Interviewer: What surface does this 71-residue minibinder cover? Its target is an SsgA family sporulation and cell division regulator from Streptomyces.

Target sequence: MSPDSDRQLEGITRGFVTRSDGERERCDIMLKYSTDDPLVVSLIVSRPRHGSTGWLISRDLLSAGLTGTAGIGDITVEPVAEQSKKLRVLLRIRNKVGEAHIHIDHQALLLYLQRSHAMMPFGSEAQTRQADAELDQLLDEDQDPPVAR

Starting binder: MSKKLKEIQKMIDQIEKDIKEGVYDGLEVLMALKQRFKNLEAAKDEKEQEKILLIAKLTFEEYEEAKENAQ

Modelled complex:
């Protein structure tokens, strides 16, 4: 039985990473989603001469970050308006070594997430919260849960 | 209802109409704008309110572009 529309969604878009010196480095952003793991999106950042780095990120976190600052643990997602004309999504991923700043085309991510919801509209808040906790643990060897206040 | 909230509500109304009439399925944008509406209601600082409205407007422009390109 071939893998049909109920299995995988892949998207590719352009983006950039902001380096510690403030310079932008262009990259390719690949997004992968499977109905077998419906609460997370695999985000793969590829730079031509630096290889690829991947993360599993909550789909609901990415959706929330399309229109406002959203965060779980050491990951935040927020929209950034460049010159009041163009939106990008800024993804910040923090660990003990530093903080990665990844800029993703806003419309591309929005359309990608829209397609994923057409495939799997039942990504419930309960499943999302569990996947978010697991995702935080996968992003860094040393990442810990938020400290209680 | 404030002027800024009415602007976002008009965007929401249009997307709901498009979904109901089968013109374009903008559910992701609809949920996003409803959240921006709530955020703007809660915002106390006018600078923050203007930022929220700007992001909502740009998001709606992306929606309209996507809808146009799908035809």
């Amino acid at each position: 039985m071939s893998p049909d529309s109920d299995r995988q969604l892949e998207g590719i878009t352009r983006g950039f990473v902001t380096r510690s010196d403030g310079e932008r480095e262009r990259c390719d952003i690949m997004l992968k989603y499977s109905t077998d793991d419906p609460l997370v999106v695999s985000l793969i950042v590829s730079r031509p001469r630096h290889g690829s780095t991947g993360w599993l990120i909550s789909r609901d976190l990415l959706s929330a970050g399309l229109t406002g600052t959203a965060g779980i643990g050491d990951i935040t997602v927020e929209p950034v308006a460049e010159q009041s004309k163009k939106l990008r999504v800024l993804l910040r991923i923090r660990n003990k070594v530093g903080e990665a700043h990844i800029h993703i085309d806003h419309q591309a991510l929005l359309l990608y997430l829209q397609r994923s919801h057409a495939m799997m509209p039942f990504g419930s808040e309960a499943q999302t919260r569990q996947a978010d906790a697991e995702l935080d643990q996968l992003l860094d060897e040393d990442q810990d849960p938020p400290v209680a206040r | 209802m404030s002027k800024k909230l009415k602007e976002i509500q008009k965007m929401i109304d249009q997307i709901e109409k498009d979904i109901k009439e089968g013109v374009y399925d903008g559910l992701e944008v609809l949920m996003a704008l409803k959240q921006r509406f709530k955020n703007l209601e809660a915002a106390k600082d006018e600078k923050e309110q203007e930022k929220i409205l700007l992001i909502a407007k740009l998001t709606f422009e992306e929606y309209e572009e996507a809808k146009e390109n799908a035809q």

Designer: Its second helix lies against a helical face of the target that includes L66, T67, L110 and Q114. Its third runs from target H106 and Q107 across to the strand residues P79, K85 and L87. All the structures and binding outcomes here are computed, not measured. Each variant is built on and compared with the reference, the best design so far, initially the starting binder.

Interviewer: Is it a worse binder after I to L at position 55 and L to V at position 58?

Designer: Yes, it is predicted to bind far worse. In the reference's third helix, I55 rests on target P79 and L87, and L58 on target K85 and L87. The variant has no reliable bound arrangement. Both replacements are hydrophobic, which suggests that shape matters at one or both sites.

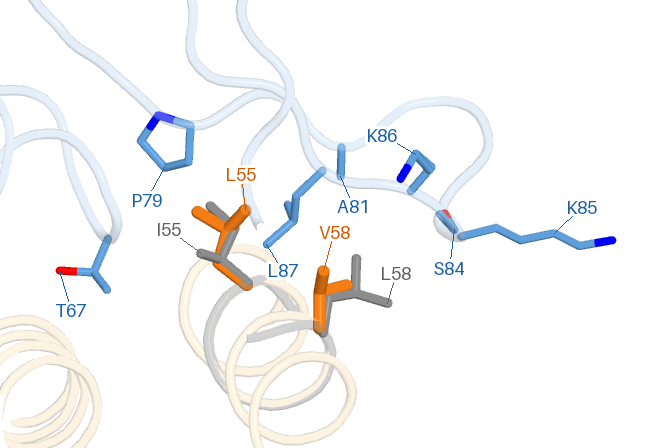
I to L at 55 and L to V at 58, overlaid on the reference pose near target P79, K85 and L87, with old side chains gray, new ones orange and target residues blue. Each close-up shows one of several predicted models, with close polar atoms joined by dashes; the description keeps to bonds found in a majority of the models.

Interviewer: Would G to A at position 26 and E to K at position 28 compromise the hold?

Designer: Yes, severely, in the prediction. Binder G26, in a loop, only grazes target Q114, but E28 in the second helix hydrogen-bonds to target S63 and H117. Lysine reverses that charge, and alanine restricts the loop. Either might explain why no convincing complex emerges.

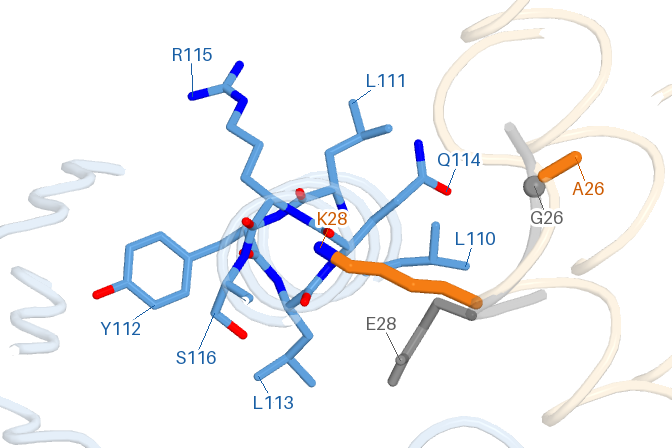
G to A at 26 and E to K at 28, overlaid on the reference pose near target L110, L113 and Q114.

Interviewer: Is D to T at position 25 bad news for binding?

Designer: Yes, the computed loss is large, and the binder's placement becomes uncertain. Its D25 only brushes target Q114, so the contacts don't explain this. Aspartate may support a loop shape that the branched threonine disfavors.

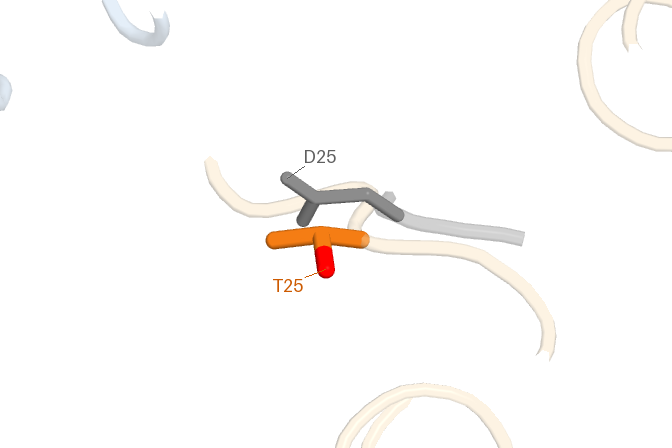
D to T at 25, with no target residue near enough to draw.

Interviewer: Does it bind better with Q to L at position 35 and L to I at position 58?

Designer: No, predicted binding is far worse, with no dependable pose. Binder Q35 skims target T67, while L58 sits against the target's strands. Isoleucine branches closer to the backbone and may fit there poorly, though the two edits can't be separated.

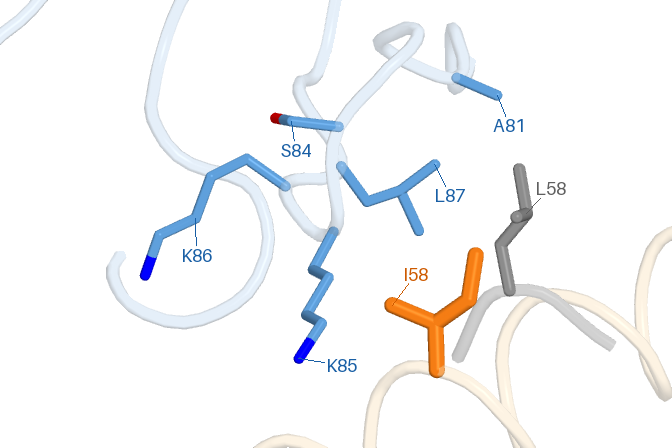
L to I at 58, near target S84, K85 and L87.

Interviewer: Is binding worse after E to R at position 62 and E to M at position 65?

Designer: Yes, far worse as modelled. In the third helix, binder E62 hydrogen-bonds to target H106 and, through its backbone, to Q107, which binder E65 hardly reaches. The variant can't be placed reliably, but a long, positive arginine plausibly disrupts the histidine pairing.

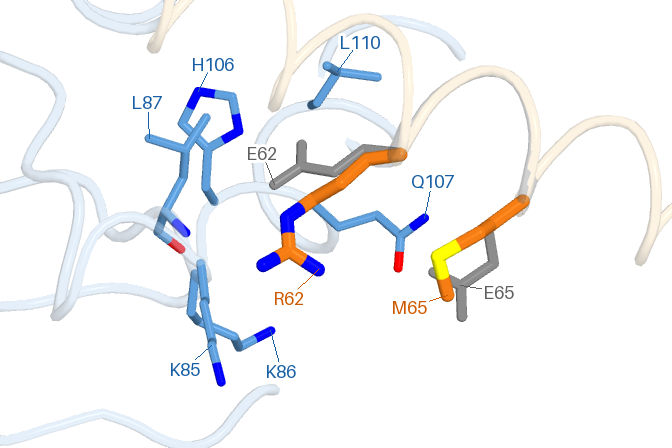
E to R at 62 and E to M at 65, overlaid on the reference pose near target H106 and Q107.

Interviewer: Would I to T at position 55 and L to Q at position 58 loosen the grip?

Designer: Yes, it is expected to weaken greatly. No clear pose remains to inspect. Both edits put polar groups where hydrocarbon covered target L87 and its neighbors, and burying such groups without hydrogen-bond partners is usually costly.

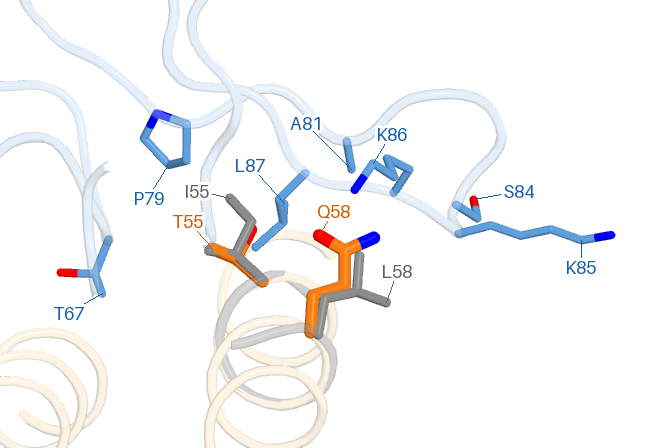
I to T at 55 and L to Q at 58, overlaid on the reference pose near target P79, K85 and L87.

Interviewer: Is E to S at both positions 28 and 65 bad news?

Designer: Yes, predicted binding falls sharply, leaving no trustworthy pose. Serine is probably too short either to keep binder E28's hydrogen bonds or to replace its packing against target L66 and Q114. The edit at 65 may contribute too.

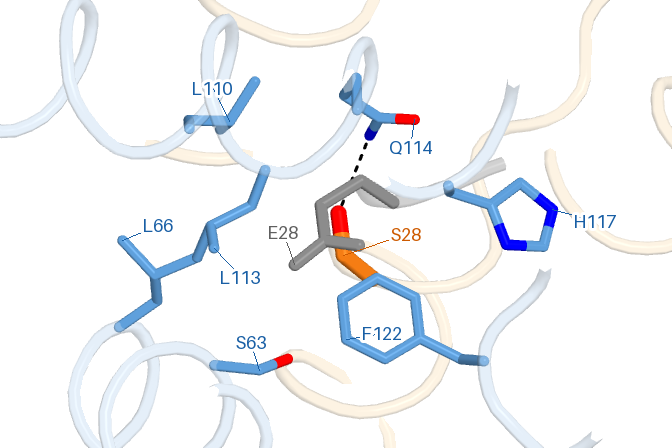
E to S at 28, near target S63, L66, Q114 and H117.

Interviewer: Does binding improve with L to A at position 54 and L to N at position 58?

Designer: No, it is computed to be far worse. Binder L54 leans on target S84, next to the strand patch under binder L58. A tiny alanine and a polar asparagine probably strip away much of that cover, although the new arrangement is unresolved.

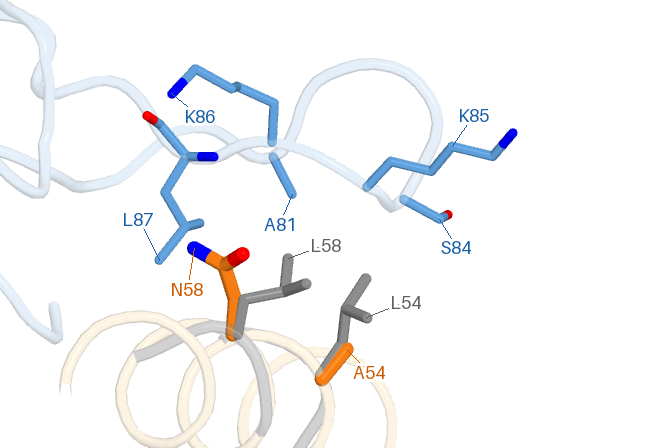
L to A at 54 and L to N at 58, overlaid on the reference pose near target S84, K85 and L87.

Interviewer: Is it a worse binder after E to L at position 28 and A to I at position 32?

Designer: No, it is predicted to bind far better. Binder L28 gives up the hydrogen bonds to target S63 and H117 and nestles against L110, L113 and Q114. Binder I32 reaches target L66 as well as T67, which alanine already touched, and binder Q35 now settles on T67 too. This leucine-rich face seems to reward hydrophobic bulk, though neither edit can take sole credit. Both enter the reference.

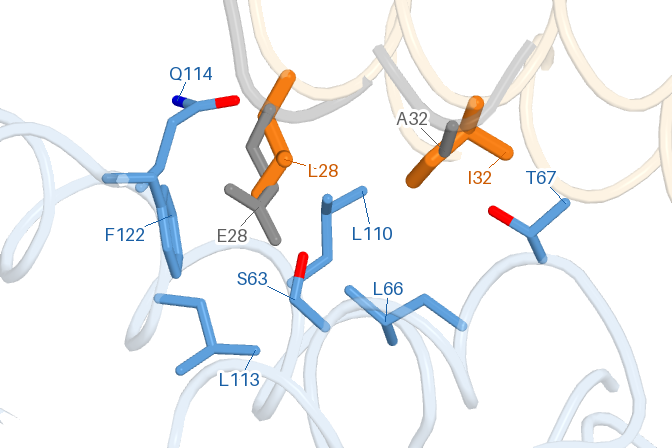
E to L at 28 and A to I at 32, near target L66, T67, L110, L113 and Q114.

Interviewer: Would V to L at position 29 and R to L at position 36 compromise the hold?

Designer: Unlikely; the modelled hold tightens. Binder L36 loses arginine's hydrogen bonds to the backbone of target L66 and T67 but stays against T67. Binder L29 only grazes target L110, where valine packed. The gain may come from a small resettling: binder L28 now meets target F122, binder A66 meets target L111, and the backbone of binder D25 hydrogen-bonds to target Q114. Both edits are carried forward.

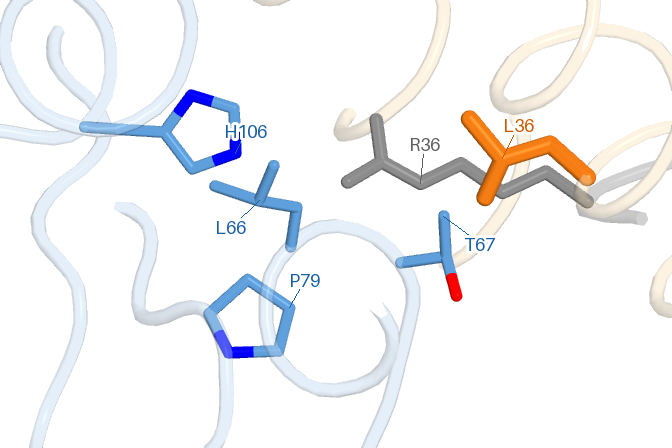
R to L at 36, near target L66 and T67.

Interviewer: Are L to F at position 58 and E to S at position 65 bad news?

Designer: Yes, the predicted loss is large. Binder F58 still lies on target K85 and L87, and position 65 stays marginal, but binder L54 comes away from target S84. The larger ring may prop that part of the helix off the surface.

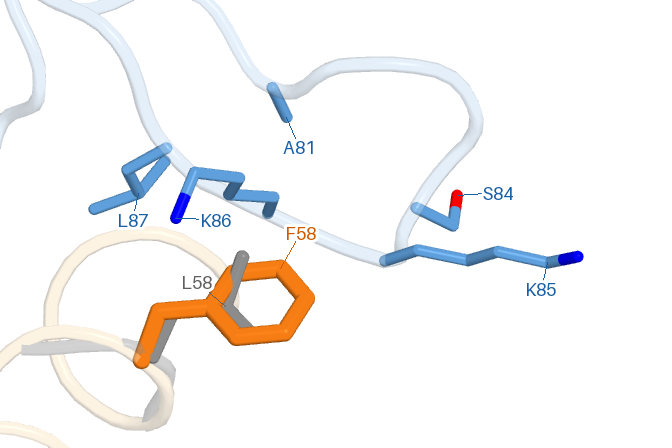
L to F at 58, near target S84, K85 and L87.

Interviewer: Does it bind better with L to E at position 36 and E to Q at position 62?

Designer: No, far worse by prediction, with no settled pose. One edit puts a charge where leucine covered target T67, and the other removes the charge beside target H106. Either or both could be responsible.

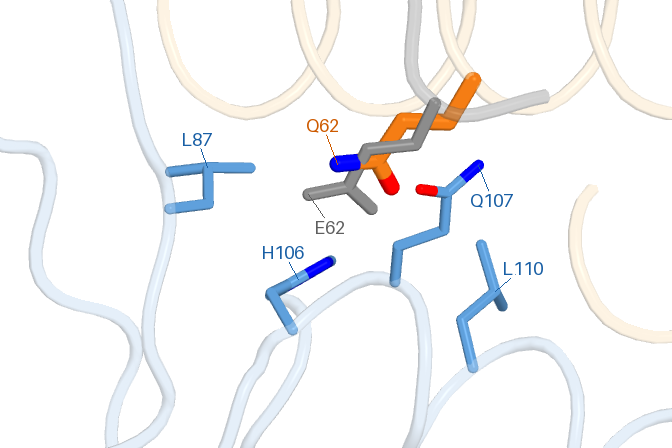
E to Q at 62, near target H106 and Q107.

Interviewer: Is binding worse after I to Y at position 55 and T to S at position 59?

Designer: Yes, computed binding is far worse, and the geometry is unclear. Tyrosine adds bulk over target P79 and L87, while binder T59, which rests against target H106, loses a methyl group. Together they may upset the seating of the third helix.

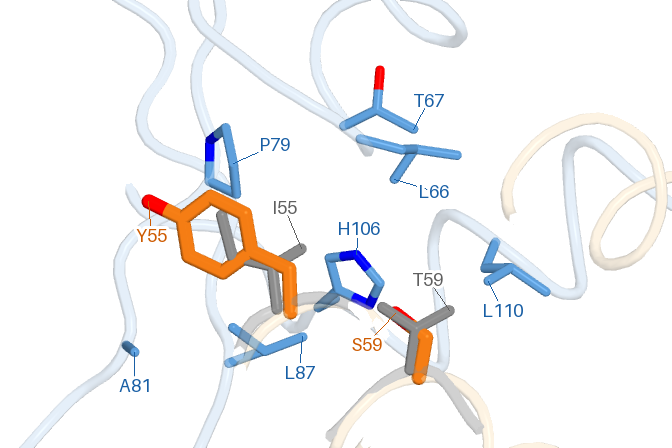
I to Y at 55 and T to S at 59, near target P79, L87 and H106.

Interviewer: Would Y to K at position 24 weaken the hold?

Designer: Yes, it is expected to weaken. Binder Y24 lightly touches target L111 and Q114, whereas lysine makes no lasting contact. Binder A66 also parts from target L111, so the ring may help position the nearby interface.

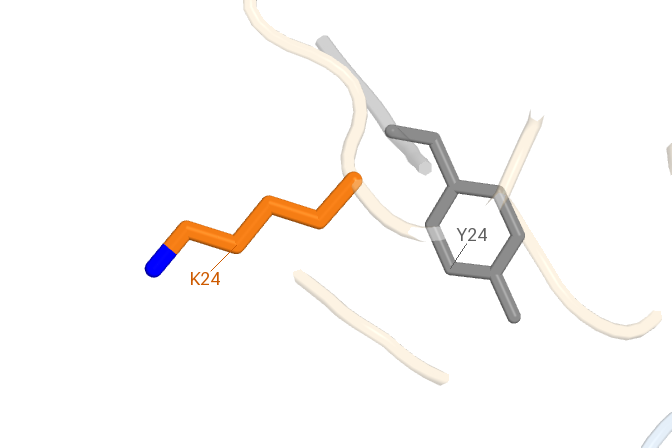
Y to K at 24, with the reference overlaid on the variant's pose and no target residue near enough to draw.

Interviewer: Is I to Y at position 55 bad news when paired with E to K at position 68?

Designer: Yes, predicted binding is worse. Binder Y55 keeps the packing on target P79 and L87 and adds a hydrogen bond to the P79 backbone, while binder position 68 has no stable contact before or after. The contacts don't explain the loss. It is milder than with the earlier tyrosine pairing, hinting that serine at 59 carries its own cost.

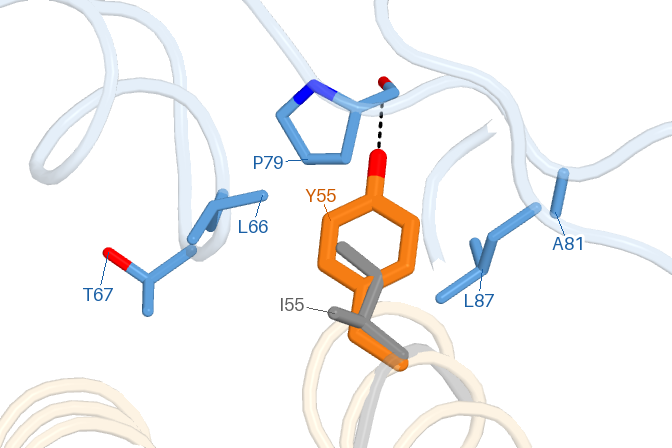
I to Y at 55, near target P79 and L87.

Interviewer: Does it bind better with L to F at position 36?

Designer: Yes, better in the prediction. The ring sits on target T67 as leucine did, perhaps covering it more broadly. Binder M31 gains contact with target F122, although binder L28 leaves target L110 and binder L54 leaves target A81. This edit comes alone, so it earns the credit, and it joins the reference.

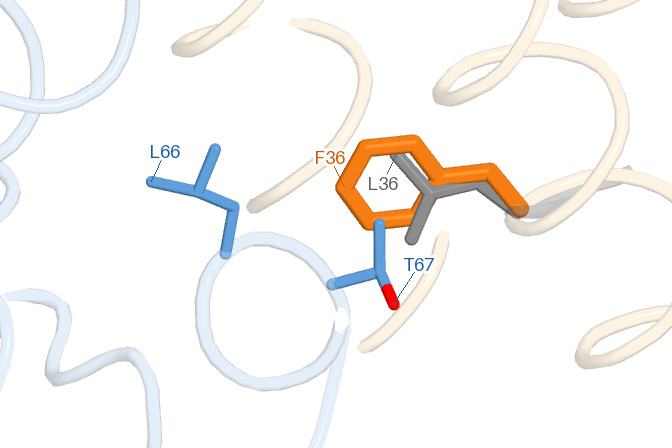
L to F at 36, near target L66 and T67.

Interviewer: Is it a worse binder after F to S at position 36 and E to D at position 62?

Designer: Yes, far worse as modelled. Binder S36 scarcely reaches target T67, and binder Q35 loses its packing there. Binder D62 keeps its contacts with target Q107 but loses H106. Aspartate has glutamate's charge and one carbon less, so that pairing appears to need reach.

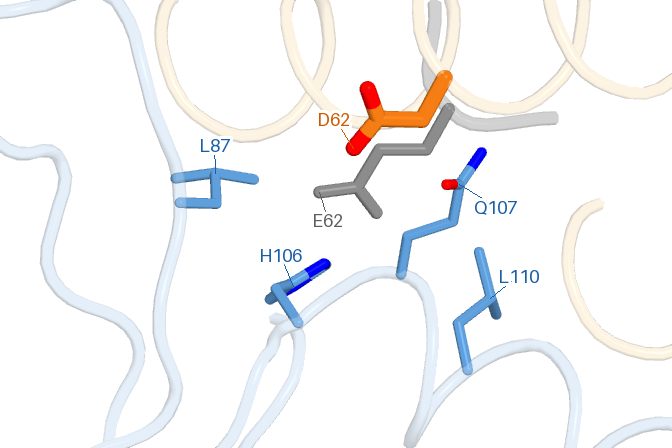
E to D at 62, near target H106 and Q107.

Interviewer: Would Y to N at position 24 compromise the hold?

Designer: Yes, the predicted hold is weaker. Asparagine, like lysine, fails to keep tyrosine's light touch on target L111 and Q114. Two different single replacements both losing suggests the ring matters more than its slight contact implies.

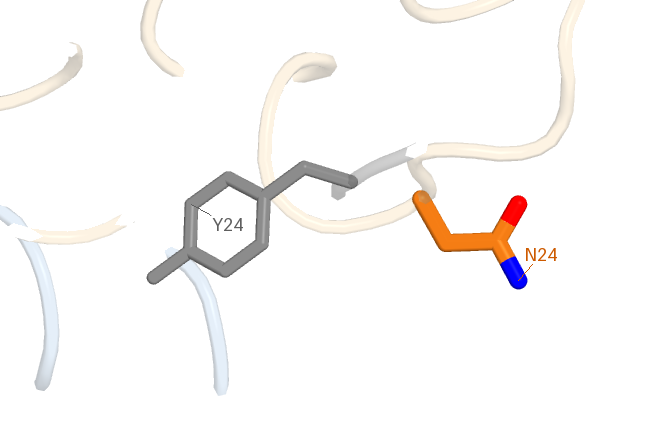
Y to N at 24, with the reference overlaid on the variant's pose and no target residue near enough to draw.

Interviewer: Which design ranks highest overall?

Designer: The one carrying E to L at position 28, V to L at 29, A to I at 32 and R to F at 36. It is predicted to bind far better than the start, with a confidently modelled interface.

Its sequence: MSKKLKEIQKMIDQIEKDIKEGVYDGLLLLMILKQFFKNLEAAKDEKEQEKILLIAKLTFEEYEEAKENAQ

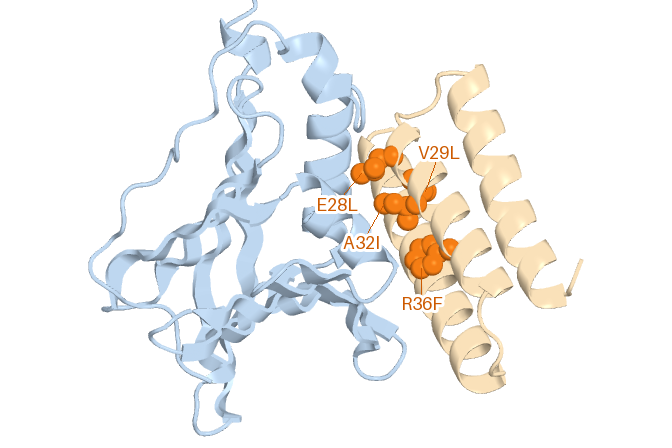
The whole final complex, with the target pale blue, the binder pale orange and side chains that differ from the start as orange spheres.

Interviewer: What does this target want from a binder?

Designer: The predictions favor sizeable hydrophobic side chains along the binder's second helix: leucine at 28 against target L113, Q114 and F122, isoleucine at 32 over target L66 and T67, and phenylalanine at 36 on T67. Binder M31 and Q35 add to that packing. Designs with charged residues or serine at 28 or 36 fare worse, even where those residues make hydrogen bonds.

On the third helix, they favor keeping L54, I55 and L58 over the target's strands and adjoining loop, T59 against target H106, and glutamate at 62 to hydrogen-bond with that histidine. These preferences come from paired edits, so each one's share is uncertain, but smaller, bulkier, more polar and differently branched replacements all appear in variants with weaker predicted binding.

In the binder's loop, the predictions favor keeping Y24 and D25. Avoid treating a residue as free to change just because it makes little contact with the target.